User: A serine at the start of a helix sits between both chains of this antibody Fv. It belongs to the target, a type II toxin-antitoxin VapC family toxin from Candidatus Sysuiplasma superficiale.

Target: MVVLDTNVAINVLHGDSGVIDAINTYSEGSKLSITVVNQYELLRELITEGEQGRERLREFLSALIIHTLGEKEINCSAEIYQKLKERGKHVNEPDIIIAGIAMSNSERLLTSDRDFRPIKSSSPVWDRQIILP

Starting design: VH: DVQLQESGPSLVKPSQTLSLTCSVTGDSISNGLWSWIRKFPGNRLEYMGYVYKYIPPSYNPSLKSRISITRDTSKNQYYLDLNSVTTEDTATYYCANLNKDYWGQGTLVTVSA VL: DIVLTQSPATLSVTPGNSVSLSCRASQSVSTRLHWYQQKSHESPRLLIKAASTRASGIPSRFSGSGSGTDFTLSINSVETEDFGMYFCQQGLQAPHTFGGGTKLEIK

A model of the two together, with the target as the first chain:
């Protein structure tokens, strides 16, 4: 199963065929997911769309598994934060939480945001699980 | 081997609905983008629309409410319906998956009284 | 909609000479620009994916360049089998529009 970062999900909604091809490659036909942080970001970015845009977003979200932020996700996010702190790296808190949710669920995170590079380089496991196509 | 094959009428009268089927063998239509594209007599290509599992069918705005693209995953087929056709809809119609460079052979549909 | 304008509409060339075909987008498509060839009585065939990546089995005489709004397909030493229609197509956002095409014909 693949977790879509917000920018990837937006590009799917716009019909970016390159992003959709990457999703098909990495998901291998399994169901797609997002985190509650990405859900918030999508709603925030698209709330000003008309009724048709909100309906499209609603249908998109209904087809996805939405991962929540519970104890294991929080613990994984804190581990990522500590590793970055040890290396003197800065990553935005929402991105740390997104990574923590994906990693704690043993799922690959598909993103085009290079800000995940410091997380990706902090662990061989995270390097394999965070996909920057 | 993956094959896409268009089927449907070769002649349609003005104001009728043009209905085409794309039959896919060798790959599943459950994933990826599956499109309809047409080529006009002047060699112009028009992207008509696609179906994709995670979002509603998307259509070229120039076809607006006249077009419907649907699929039946159990038959591994997807469909084009184009309502209220005119002679300007005379074209060769292709089904395609552009990401994989899969194309049908194309079917010429003539709209004539 | 993103409009793709191809130029020239027709390009006459003697085999062995090199040519460049232009595609201009009405707004940035990043590198999501693809080139197709269509010969008479055939379905289109992908030549160049994502502005510059040759598709499998495409001869090295074909190359693509550009990003954003301005794209070029180059054919070095045109061969007789290269004559036909060439289309650019953007895959950044729906509808995935095609350009108007360039006809490559023998001089």
């Amino acid at each position: 199963m693949v977790v879509l970062d917000t920018n990837v999900a937006i590009n799917v909604l716009h019909g970016d065929s390159g992003v959709i091809d990457a999703i098909n490659t990495y998901s291998e036909g399994s169901k797609l997911s997002i985190t509650v942080v990405n859900q918030y970001e999508l709603l925030r970015e698209l709330i000003t769309e008309g009724e048709q845009g909100r309906e499209r977003l609603r249908e998109f979200l209904s087809a996805l598994i939405i991962h929540t932020l519970g104890e294991k996700e929080i613990n994984c996010s804190a581990e990522i934060y500590q590793k970055l702190k040890e290396r003197g790296k800065h990553v935005n808190e929402p991105d740390i939480i997104i990574a923590g949710i994906a990693m704690s669920n043993s799922e690959r995170l598909l993103t085009s945001d290079r800000d995940f590079r410091p997380i990706k380089s902090s662990s061989p496991v995270w390097d394999r699980q965070i996909i920057l196509p | 081997d993956v094959q896409l094959q268009e089927s449907g009428p070769s002649l349609v009268k003005p104001s009728q609905t043009l209905s085409l089927t794309c039959s896919v063998t060798g790959d599943s239509i459950s994933n990826g983008l599956w499109s309809w594209i047409r080529k006009f007599p002047g060699n112009r290509l028009e992207y008509m629309g696609y179906v994709y599992k995670y979002i509603p069918p998307s259509y070229n705005p120039s076809l607006k409410s006249r077009i419907s693209i649907t699929r039946d995953t159990s038959k591994n087929q997807y469909y084009l319906d184009l309502n209220s056709v005119t002679t300007e809809d005379t074209a060769t119609y292709y089904c395609a998956n552009l990401n994989k460079d899969y194309w049908g052979q194309g079917t010429l549909v003539t709209v004539s009284a | 909609d993103i409009v793709l304008t191809q130029s020239p509409a027709t390009l006459s060339v003697t085999p062995g000479n090199s040519v460049s075909l232009s595609c201009r987008a009405s707004q940035s498509v990043s590198t999501r620009l693809h080139w197709y060839q269509q010969k008479s009585h055939e379905s289109p065939r992908l030549l160049i994916k994502a502005a510059s990546t040759r598709a499998s089995g495409i001869p090295s005489r074909f190359s693509g360049s550009g990003s954003g709004t301005d794209f070029t397909l180059s054919i070095n030493s045109v061969e007789t089998e290269d004559f036909g229609m060439y289309f650019c197509q953007q895959g950044l956002q729906a509808p995935h529009t095609f350009g108007g095409g360039t006809k490559l014909e023998i001089k």

How is that serine held?

Model: Target S17 hydrogen-bonds with VH N99 and the backbone of VL G91, numbering sequentially along each chain. Nearby, target D16 and D21 form salt bridges with VL R32 and VL K49, while CDR-H2 covers a hydrophobic patch around target F60. All structures and binding changes here are predictions, not measurements.

User: Would VL Q93K likely compromise the hold on the target?

Model: Unlikely; the predicted hold stays about the same. In CDR-L3, the glutamine rests against target H14, whereas lysine only grazes it, suggesting that this contact contributes little. The starting sequence remains the working design.

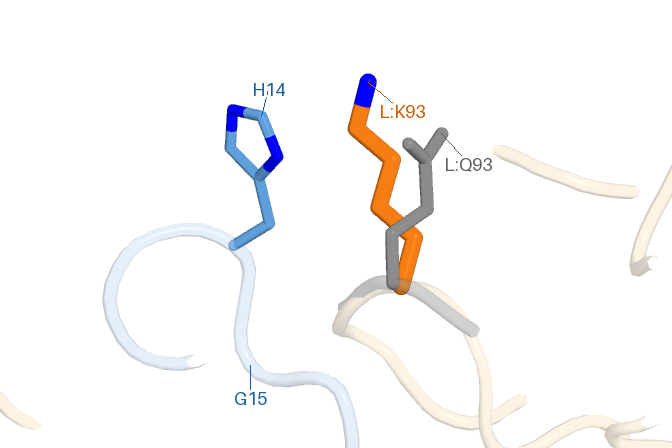
VL Q93K beside target H14 and G15, with the old side chain gray, the new one orange and target residues blue. Here and below, any dashes link polar atoms that lie close in one sampled model; the text counts only contacts that most of the models share.

User: What happens to affinity with VH Y52M?

Model: Predicted affinity falls, so tyrosine stays. Either residue at this CDR-H2 position meets target I20, but in the mutant VH I55 loses contact with target V12. The rigid ring may support the loop better than a flexible chain does.

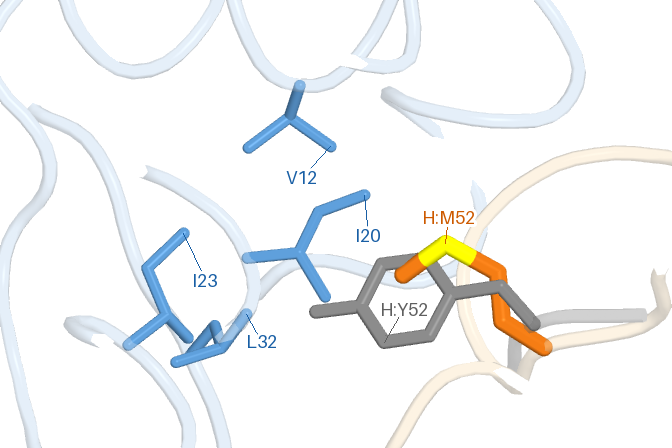
VH Y52M with target V12, I20, I23 and L32.

User: Might the VH L33M mutant be expected to bind more poorly?

Model: No; it is predicted to bind better and becomes the working design. Methionine in CDR-H1 keeps leucine's contacts with target S17 and I20, while VH Y52 replaces VH I55 against target V12. The unbranched side chain may let its neighbours settle more comfortably.

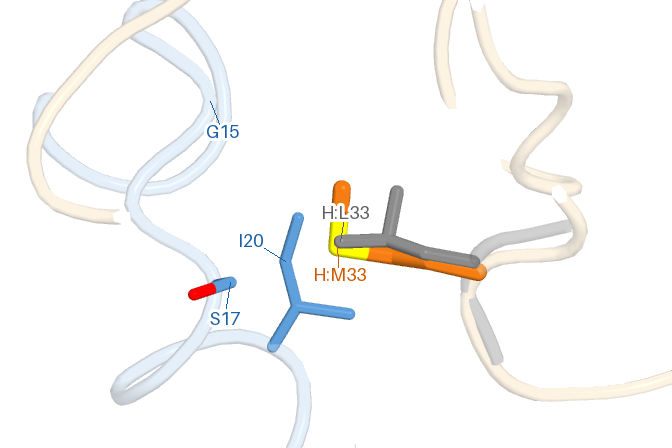
VH L33M with target G15, S17 and I20.

User: Could VH N99A cost the binder some of its grip?

Model: Yes, the modelled grip loosens, and asparagine is kept. In CDR-H3 it hydrogen-bonds to the backbone of target S17 and lies against both S17 and D21. Alanine, with no polar side chain, retains only the D21 contact. Contacts with target V12, F60 and G18 also slip elsewhere.

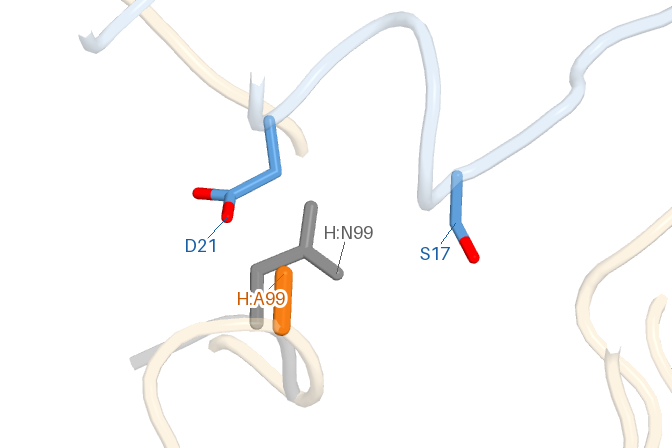
VH N99A with target S17 and D21.

User: Would VL L92N likely weaken the hold?

Model: Yes, a weaker hold is predicted, so leucine remains. This CDR-L3 residue only brushes target H14, G15 and D16 in the working design, and asparagine brushes D16 alone. Such faint contacts do not really explain the loss.

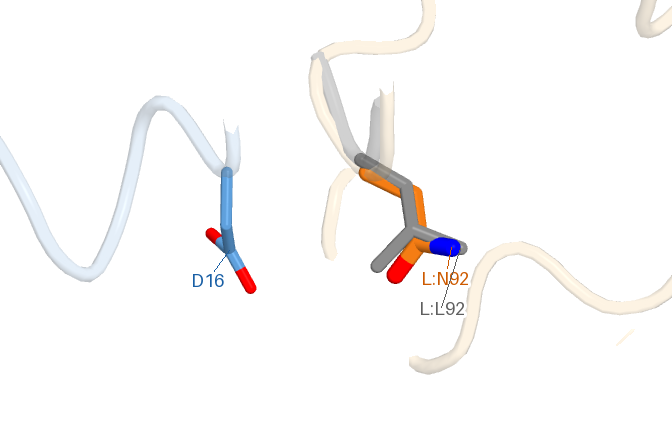
VL L92N beside target D16.

User: What does VH Y50L do to affinity?

Model: Computed affinity falls, and the substitution is dropped. The CDR-H2 tyrosine just skims target G15, and leucine makes no lasting contact. Although VH I55 gains target L13, the loop loses contacts with target V12, E59 and F60, so the ring probably helps position it.

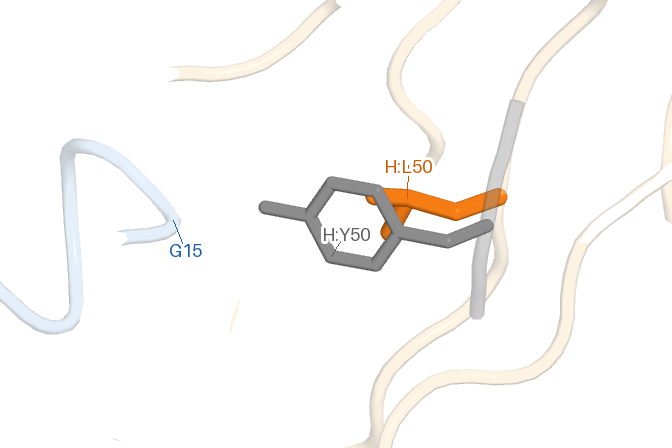
VH Y50L near target G15.

User: Might the VH N99K mutant bind more poorly?

Model: Yes, poorer binding is expected, leaving the working design unchanged. Lysine forms a salt bridge with target D21 but gives up asparagine's hydrogen bond and packing with target S17. VH Y54 also leaves target A63. The new charge pair apparently cannot make up for these losses.

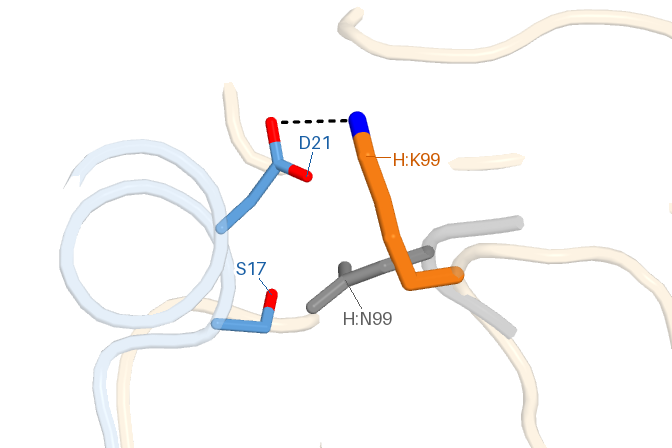
VH N99K with target S17 and D21.

User: Could VL G91D together with VL H96Y cost some grip?

Model: Yes, the predicted grip loosens sharply, and neither is kept. In CDR-L3, G91 hydrogen-bonds to target S17 through its backbone, and H96 bonds to the backbone of target G15. The mutant has no reliably modelled binding position. Larger residues could crowd this close approach, and aspartate could repel target D16, but their effects cannot be separated.

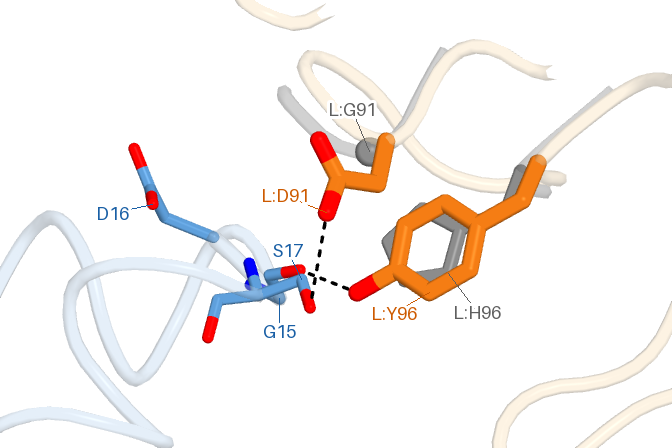
VL G91D and VL H96Y with target G15, D16 and S17.

User: Would VH N31S with VH N99D likely compromise the hold?

Model: Yes, the predicted hold is far weaker, so both are discarded. In CDR-H1, N31 lightly touches target N24 and G29, and serine only N24. Aspartate at VH 99 loses the bond to target S17 and puts a negative charge near target D21. Repulsion is a plausible cause, though neither substitution is tested alone.

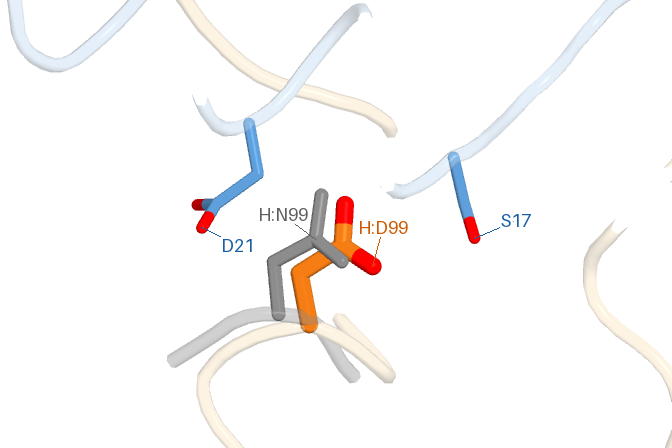
VH N99D with target S17 and D21.

User: What happens to affinity when VH Y54V is introduced?

Model: Predicted affinity rises, and this becomes the working design. The CDR-H2 tyrosine lies against target L32, F60, A63 and L64. Valine instead sits against target S30, forming a hydrogen bond between their backbones. VH N31 now touches target N24 and bonds to the backbone of target S27, while VH Y52 bonds to N24. Removing the bulky ring seems to let the binder shift toward these polar partners.

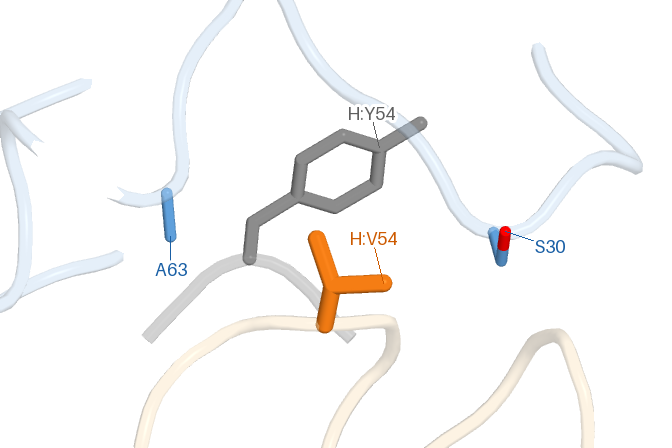
VH Y54V with target S30 and A63, the old binder overlaid on the new pose.

User: Might the VH N99Q mutant be expected to bind less well?

Model: No; predicted binding is similar, so asparagine stays. The longer amide keeps the bond to the target S17 backbone, packs against S17 and adds a bond to target D21. VH N31 loses contact with target N24, perhaps offsetting the gain.

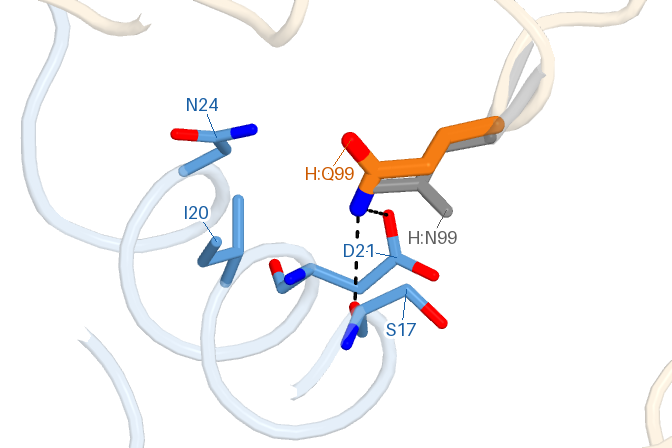
VH N99Q with target S17, I20, D21 and N24.

User: Could VH N99R cost any grip?

Model: No, the modelled grip stays much as before, and so does the working design. Arginine loses the hydrogen bond to target S17 but packs against that residue and forms a salt bridge with target D21. Other VH contacts are both gained and lost. Reaching S17 may be what separates arginine from lysine, although the two are tried in different backgrounds.

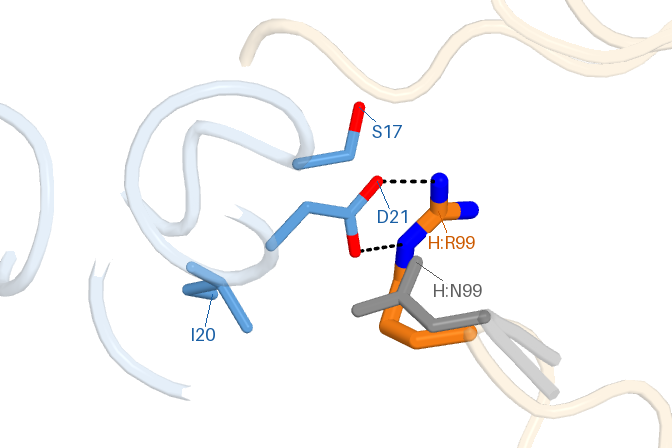
VH N99R with target S17, I20 and D21.

User: Would VH V54D with VL L92K likely compromise the hold?

Model: Unlikely; the hold is predicted to tighten, and both enter the working design. Aspartate keeps valine's backbone bond to target S30 and adds a salt bridge with target K31. Lysine trades leucine's backbone bond to target D16 for a salt bridge with it. VH S30 also gains a bond to target S30. Each new charge meets an opposite one, but neither can be credited alone.

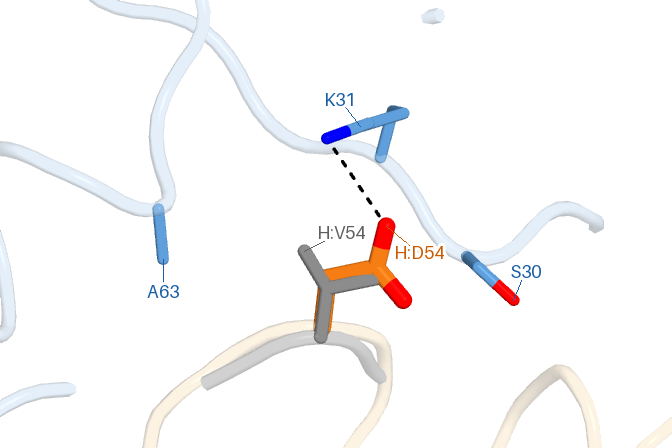
VH V54D with target S30, K31 and A63.

User: What happens to affinity with VH S58A and VL Q93L together?

Model: Predicted affinity holds about steady, so neither is adopted. The CDR-H2 serine only grazes target R56, and alanine has no consistent contact. Leucine rests more fully on target H14 than glutamine does. Both positions appear peripheral, though opposing effects could cancel.

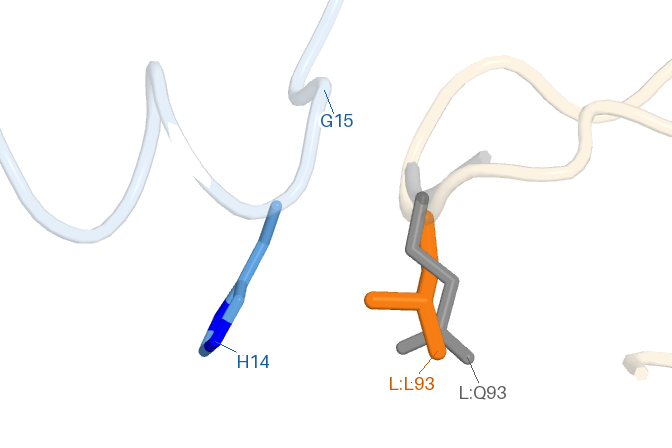
VL Q93L with target H14 and G15.

User: Which design comes out best overall?

Model: The one carrying VH L33M, VH Y54D and VL L92K. It is predicted to bind far better than the starting design, with a confidently modelled interface.

Final design: VH: DVQLQESGPSLVKPSQTLSLTCSVTGDSISNGMWSWIRKFPGNRLEYMGYVYKDIPPSYNPSLKSRISITRDTSKNQYYLDLNSVTTEDTATYYCANLNKDYWGQGTLVTVSA VL: DIVLTQSPATLSVTPGNSVSLSCRASQSVSTRLHWYQQKSHESPRLLIKAASTRASGIPSRFSGSGSGTDFTLSINSVETEDFGMYFCQQGKQAPHTFGGGTKLEIK

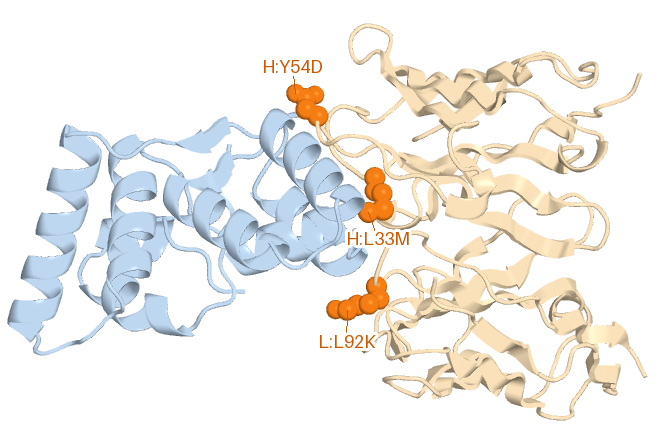
The final complex, with the target pale blue, the binder pale orange and side chains that differ from the start as orange spheres.

User: So what does this target want from a binder?

Model: The predictions favor close hydrogen bonding along target H14 to S17, supplied by VL G91, A94 and H96. VH 99 suits a side chain that reaches target S17, either an amide or arginine. Around target I20, they favor methionine at VH 33 and tyrosine at VH 52, with VH Y50 as likely support and VH I55 against target L32 and F60.

VH 54 does better with a smaller residue whose backbone meets target S30. The best model also matches charges: VH D54 faces target K31, VL R32 and K92 face target D16, and VL K49 faces target D21.

The predictions argue against enlarging VL 91 and 96 together, removing the rings at VH 50 or 52, and placing asparagine at VL 92. At VH 99, they disfavor alanine, lysine and probably an acid beside target D21.